The target is a DUF736 domain-containing protein: MAQIGTFTVKNGTYTGTIRTMTINVKAQLVPNKDKGSDGAPHFRLYAGGAELGAAWRQDSKDGETPYLAVRLDDPSFAAPVRAAFFENENEGTGVLVWNRPKAG

The starting binder is a nanobody: QLQLVESGGGLVQPGGSLRLSCEASGFTFDTLFSYWYRQAPGKQRELVAFIVGSGGTEYADSVKGRFTISRDNAKNTVYLQMNSLRPEDTAIYYCAKDVVVRKTLEDYWGKGTPVTVSS

Predicted structure:
């Protein structure tokens, strides 16, 4: 498990940094206010104006704290990156967590 | 034990349809993503489609408009409806899930179901 990003929220937008050995960018999770369809992402993720990915709130069981399911993709990636975004509402922060796929 | 079991694969003519099912058992953790992947002989495994817990979906460009991912949470089952099948869709199809365990992300995979599209 690796924490690959840290973010703070202002006005519904998370701003932060994604940092790995090969990625080091400022990034934003921006609310997707145009809900054109039921499956649309709740957030889009940008780095320097380029869309790097999208995020969806988890459709969790009743009473569970929602997580964001995050997908990142870029021509420089060998495969799309899947991650979870854990919010800390008390601090107005969030962390992006990745784990190596077993690729069975 | 956590298990994903795919079914519904088989031999089908070009232009035909198949519906794959992925039944999950033993999962007590939240699922963030459910996926269908495929792997043709001699090729790398590729993403076909995913569905998130909130119902959002994405598809590989090669299957968009022909394949539909869906789920039935009451049955713990994810489906892949495959229409207008082509010989290039021939592969072993794998179901996968990303789940949250103790603030970590873990993935689980089925053993695969073969699909052959041939005359």
């Amino acid at each position: 498990m690796a924490q690959i990003g840290t973010f703070t929220v202002k006005n519904g937008t998370y701003t932060g940094t994604i940092r790995t050995m090969t990625i080091n960018v400022k990034a934003q999770l921006v609310p997707n206010k145009d809900k054109g369809s039921d499956g649309a992402p709740h957030f889009r993720l940008y780095a320097g104006g380029a869309e790097l990915g999208a995020a969806w709130r988890q459709d969790s069981k009743d009473g569970e704290t929602p997580y964001l399911a995050v997908r990142l993709d870029d021509p420089s990636f060998a495969a799309p990156v899947r991650a979870a975004f854990f919010e800390n509402e008390n601090e107005g922060t969030g962390v992006l967590v990745w784990n190596r796929p077993k690729a069975g | 034990q956590l298990q994903l079991v795919e079914s519904g694969g088989g031999l089908v003519q070009p232009g035909g349809s198949l519906r794959l099912s992925c039944e999950a058992s033993g999962f007590t953790f939240d699922t963030l993503f459910s996926y269908w992947y495929r792997q043709a002989p001699g090729k790398q495994r590729e993403l076909v489609a995913f569905i998130v817990g909130s119902g959002g979906t994405e598809y590989a460009d090669s299957v968009k408009g022909r394949f539909t991912i869906s789920r039935d949470n009451a049955k713990n089952t994810v489906y892949l409806q495959m229409n207008s099948l082509r010989p290039e869709d021939t592969a072993i199809y794998y179901c996968a899930k990303d789940v949250v365990v103790r603030k970590t992300l873990e993935d689980y995979w089925g053993k695969g179901t073969p699909v052959t599209v041939s005359s």

The site spans several target strands and neighboring loops. Trp56, Tyr67, Ala69, Ala84 and Phe86 of the target offer nonpolar surface, while its Arg71, Arg82 and Lys102 add positive charge. The nanobody engages mainly through its three binding loops, CDR1, CDR2 and CDR3.

All structures and binding effects here are computed predictions, not measurements. Numbering runs sequentially along each chain, without an antibody scheme. Each round makes substitutions in the baseline, the best binder design so far.

## Round 1: Leu32 and Asp107

With Leu32 to Val and Asp107 to Glu, the predicted grip on the target loosens sharply. In CDR1, Leu32 rests against target Gln58, Tyr67, Ala69 and Ala84; in CDR3, Asp107 hydrogen-bonds to target Lys102. Shortening one side chain and lengthening the other may spoil either fit, but the variant has no reliable pose to inspect. Neither substitution is kept.

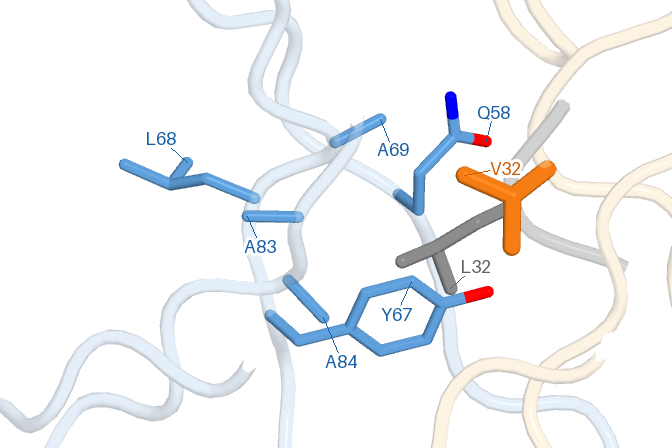
Leu32 to Val, with the old side chain gray, the new one orange, and target residues including Tyr67, Ala69 and Ala84 blue. In every panel, a dashed line is a polar contact in that particular model; a bond that most other predictions lack is treated as absent in the text.

## Round 2: Ser54

The predicted binding outcome for Ser54 to Asp, against the baseline, is a large loss. This CDR2 serine only grazes target His42, Trp56, Arg57 and Asp59. A new negative charge might repel that aspartate, although the variant cannot be placed confidently. Serine stays.

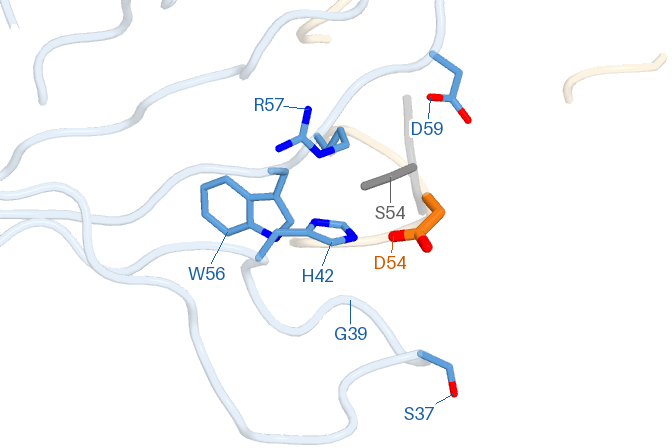
Ser54 to Asp near target His42, Trp56, Arg57 and Asp59.

## Round 3: Thr104 and Asp107

The mutant combining Thr104 to Tyr and Asp107 to Arg looks like a step backward in the prediction. Both versions of CDR3 residue 104 touch target Met1. Arg107 still meets target Pro101 but loses the hydrogen bonds to Lys102, whose positive charge may repel it. Binder Tyr37 and Asp98 also lose polar links to target Arg82. The pair is dropped.

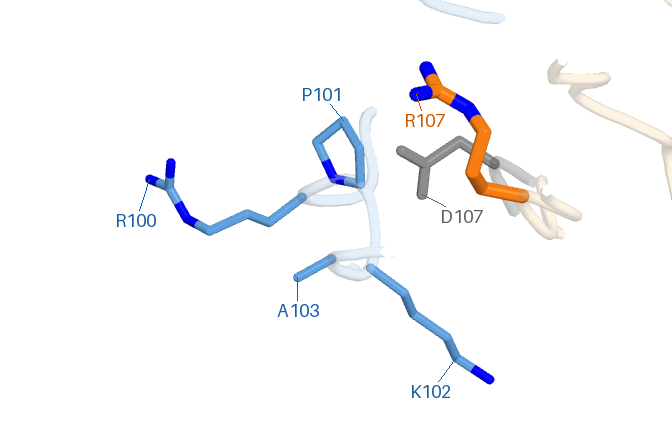
Asp107 to Arg beside target Pro101 and Lys102.

## Round 4: Thr31

The Thr31 to His variant is predicted to be a worse binder than the baseline. The backbone hydrogen bond from this CDR1 position to target Gln58 disappears, and histidine merely brushes target Tyr67. Binder Leu32 and Tyr37 lose their links to target Ala84 and Arg82, respectively, suggesting that the ring shifts the fit. Threonine remains.

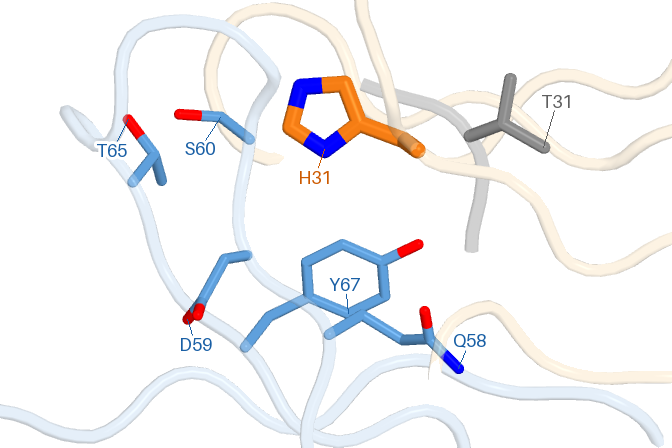
Thr31 to His near target Gln58 and Tyr67.

## Round 5: Val100

The model suggests that Val100 to Tyr leaves affinity far lower than before. This CDR3 valine nestles against target Tyr67 and Phe86, where another large ring may not fit. No dependable structure emerges to confirm that, and the baseline stands.

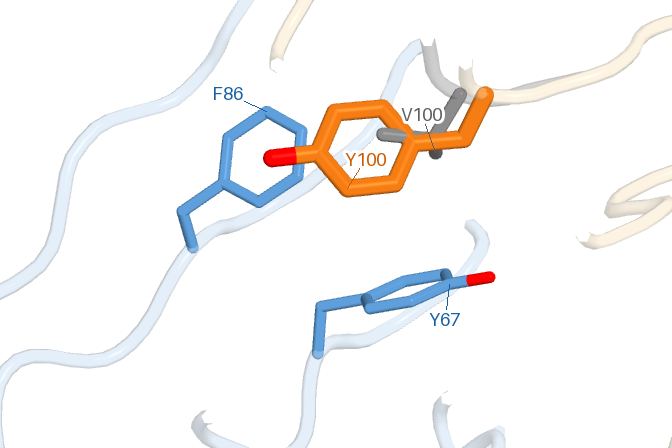
Val100 to Tyr beside target Tyr67 and Phe86.

## Round 6: Phe33

Owing to Phe33 to Tyr, the modelled complex strengthens. In CDR1, phenylalanine lies against target Ala69 and Val70. Tyrosine keeps the Ala69 contact, leans on target Arg82 and hydrogen-bonds to the target backbone at Val70 and Ala83. Its hydroxyl probably satisfies polar groups that a bare ring cannot. Binder Asp30 also gains a hydrogen bond to target Tyr67, and binder Val52 reaches target Ala69. Tyr33 joins the baseline.

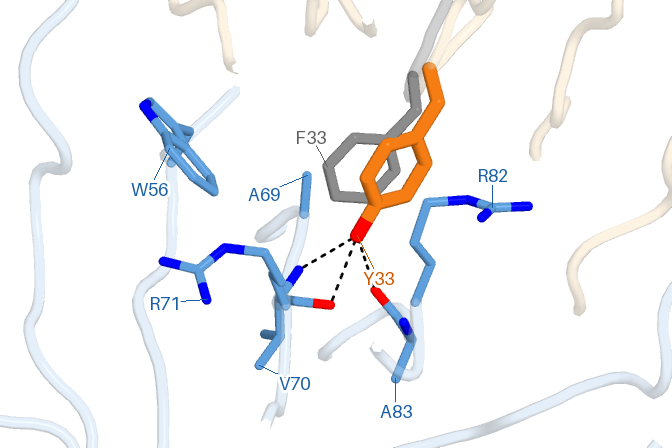
Phe33 to Tyr among target Ala69, Val70, Arg82 and Ala83.

## Round 7: Lys103 and Leu105

With Lys103 to Phe and Leu105 to Phe in CDR3, the predicted grip loosens. Phe105 adds packing against target Val97, Trp98 and Asn99, but Phe103 scarcely reaches target Phe86, where lysine rests. Binder Phe50 and Glu58 also slip off target Trp56. The extra bulk may gain local contact at the expense of overall fit. Both substitutions are discarded.

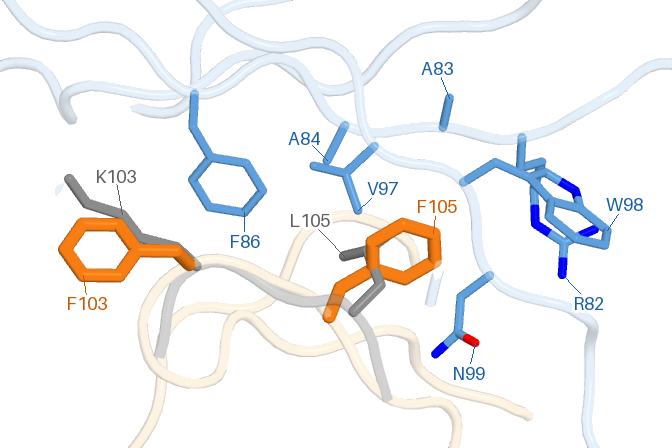
Lys103 to Phe and Leu105 to Phe near target Ala84, Phe86, Val97 and Trp98.

## Round 8: Val52

For Val52 to Leu, the computed outcome is a large loss relative to the baseline. Valine in CDR2 fits against target Trp56 and Ala69. Leucine is also nonpolar, so length or branching is the likely problem, though no trustworthy pose shows it. Valine is retained.

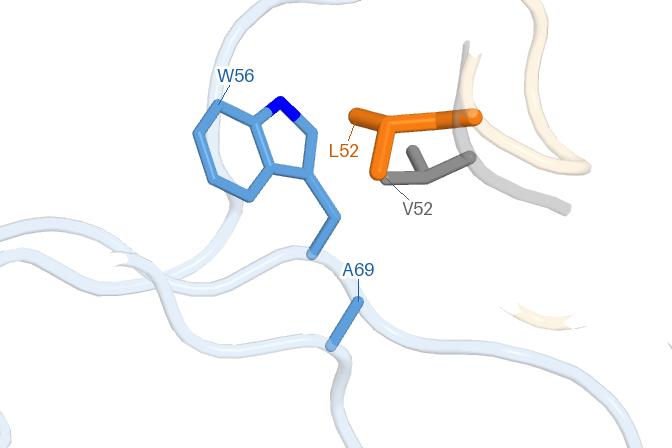
Val52 to Leu beside target Trp56 and Ala69.

## Round 9: Glu58 and Asp98

Frankly, Glu58 to Lys with Asp98 to Leu looks like a long step backward for predicted binding. Glu58 in CDR2 forms a salt bridge with target Arg71, as Asp98 in CDR3 does with target Arg82. Reversing one charge and removing the other plausibly explains why no convincing complex forms, but their effects cannot be separated. Neither carries forward.

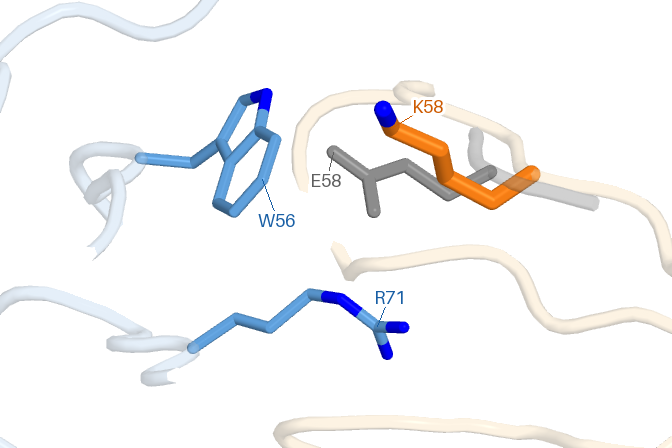
Glu58 to Lys near target Trp56 and Arg71.

## Round 10: Tyr35 and Gly56

The variant with Tyr35 to Gln and Gly56 to Arg is expected to bind far worse than the baseline. Tyr35 in CDR1 hydrogen-bonds to target Arg82, while Gly56 in CDR2 skims target Gly39 and Trp56. Arginine may be too bulky for a glycine position, but the uncertain pose leaves the cause open. The baseline is unchanged.

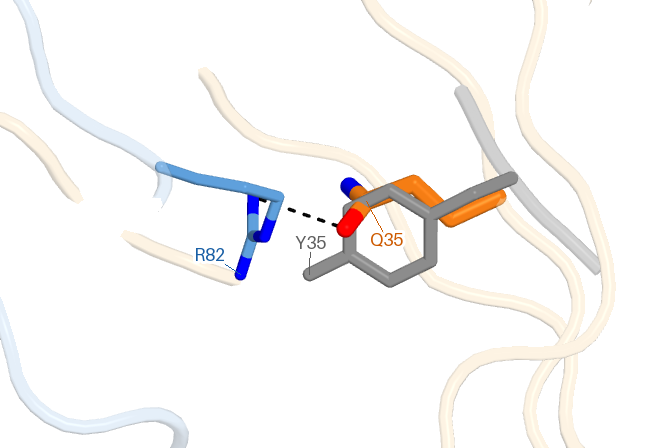
Tyr35 to Gln beside target Arg82.

## Round 11: Asp30 and Ser54

The model suggests that Asp30 to Thr with Ser54 to Tyr leaves affinity much lower. Asp30 in CDR1 hydrogen-bonds to target Tyr67 and the backbone of Lys61; the variant's contacts cannot be assigned reliably. Considered alongside round 2, this hints that binder position 54 has little spare room, though losing Asp30 could also matter. Both are set aside.

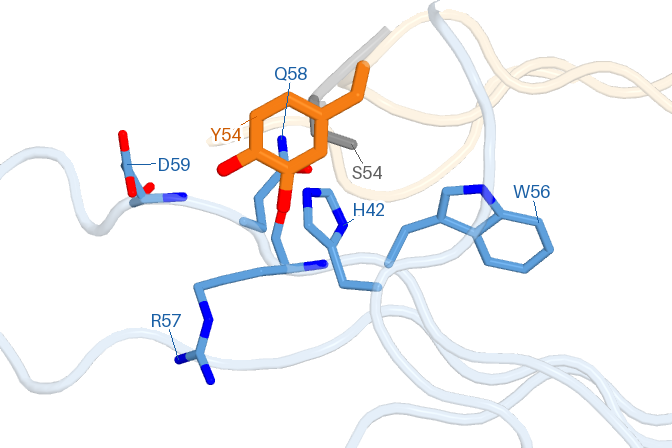
Ser54 to Tyr near target His42, Trp56 and Arg57.

## Round 12: Tyr35 and Lys103

Owing to Tyr35 to Gln together with Lys103 to Arg, the predicted complex strengthens. Gln35 preserves the packing and hydrogen bond with target Arg82. Arg103 stays against target Phe86 and adds hydrogen bonds to target Asn88 and the backbone of Phe86 and Glu87. Arginine's broad, donor-rich tip may explain the gain, but it is not tested alone. Both enter the baseline, and the tolerance of Gln35 casts suspicion on Arg56 in round 10.

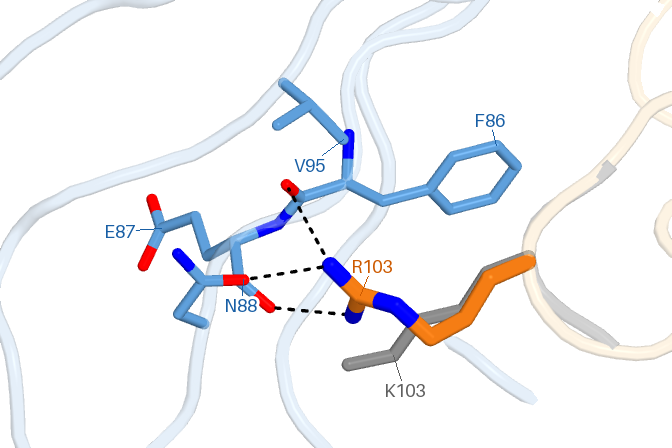
Lys103 to Arg beside target Phe86, Glu87 and Asn88.

## Round 13: Thr31 and Glu58

With Thr31 to Ile and Glu58 to Thr, the modelled grip tightens. Ile31 keeps the backbone hydrogen bond to target Gln58, perhaps because it branches near the backbone as threonine does and histidine does not. Thr58 trades the salt bridge with target Arg71 for a hydrogen bond, and contact with target Trp56 for Pro80. Binder Thr28 loses a backbone hydrogen bond to target Lys61. These exchanges do not clearly explain the gain. Both substitutions are kept.

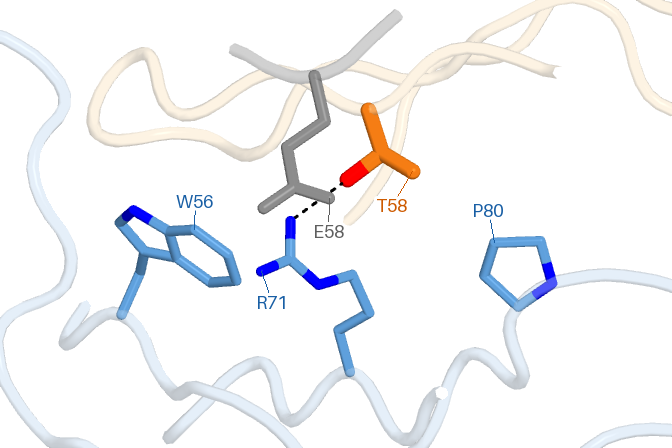
Glu58 to Thr among target Trp56, Arg71 and Pro80.

## Round 14: Ile31 and Arg103

Against the baseline, the predicted outcome for Ile31 to Thr with Arg103 to Ala is a heavy loss. Thr31 retains the bond to target Gln58. Ala103 still touches target Phe86 but gives up the hydrogen bonds to Glu87 and Asn88. That seems the likelier cause, although the reversion may contribute. Ile31 and Arg103 stay.

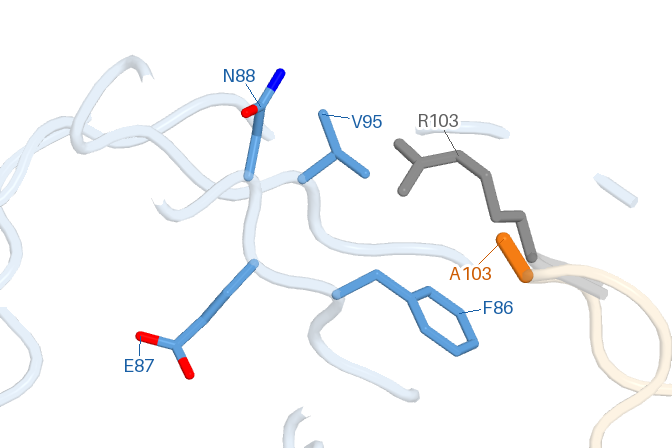
Arg103 to Ala near target Phe86, Glu87 and Asn88.

## Round 15: Gln35 and Val52

Gln35 to Asp with Val52 to Met looks like a major setback in the prediction. Asp35 makes a salt bridge with target Arg82, but Met52 loses contact with target Ala69, and binder Arg103 releases target Asn88. As in round 8, a longer residue at 52 may fit poorly. A new salt bridge does not guarantee a better design, and neither substitution is adopted.

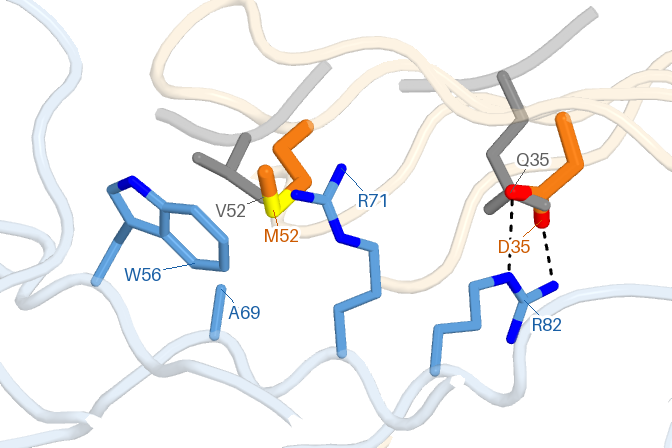
Gln35 to Asp and Val52 to Met near target Trp56, Ala69 and Arg82.

## Round 16: Ile31 and Leu32

The variant with Ile31 to Thr and Leu32 to His is predicted to bind far worse than the baseline. No reliable pose is found. Earlier baselines accommodate Thr31, so the likelier culprit is polar histidine replacing leucine against target Tyr67, Ala69 and Ala84. The pair is dropped.

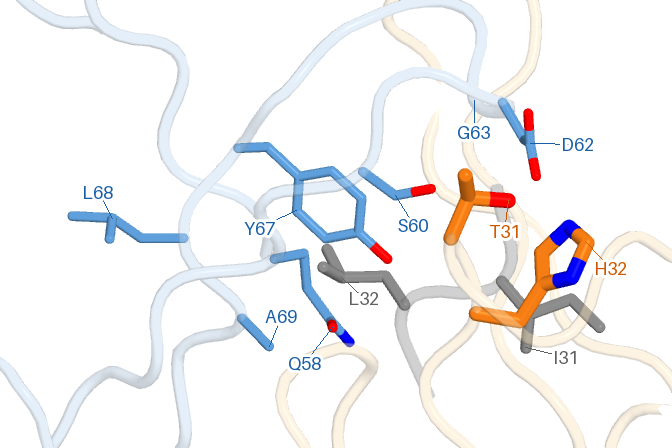
Ile31 to Thr and Leu32 to His near target Gln58, Tyr67 and Ala69.

## What the target favors

The best design comes from round 13: QLQLVESGGGLVQPGGSLRLSCEASGFTFDILYSQWYRQAPGKQRELVAFIVGSGGTTYADSVKGRFTISRDNAKNTVYLQMNSLRPEDTAIYYCAKDVVVRRTLEDYWGKGTPVTVSS

It carries Thr31 to Ile, Phe33 to Tyr, Tyr35 to Gln, Glu58 to Thr and Lys103 to Arg, and is predicted to bind far better than the start, with a confidently modelled interface.

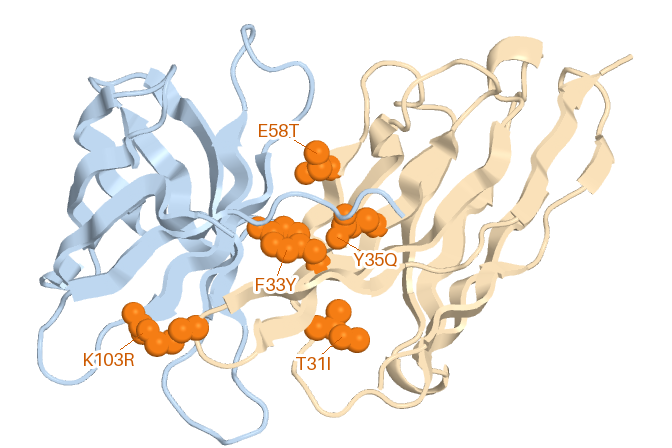
The final complex, with the target pale blue, the binder pale orange and the substituted side chains as orange spheres.

The predictions favor closely fitting aliphatic side chains on the target's nonpolar surface: binder Leu32, Val52 and Val100. They also favor hydrogen bonds to the target backbone, most clearly from binder Tyr33 and, on evidence from paired substitutions, from Asp30, Arg103 and Asp107. Target Arg82 is served by binder Gln35, Tyr37 and Asp98, while target Arg71 accepts neutral Thr58. At binder position 31, isoleucine or threonine preserves the backbone bond.

The predictions argue against enlarging binder Val52 or Val100, placing histidine at 31 or adding negative charge at 54. Less directly, they discourage bulk at 54 and 56, a shorter or polar residue at 32, nonpolar residues at 103, and positive charge at 58 or 107, where the target is already positive.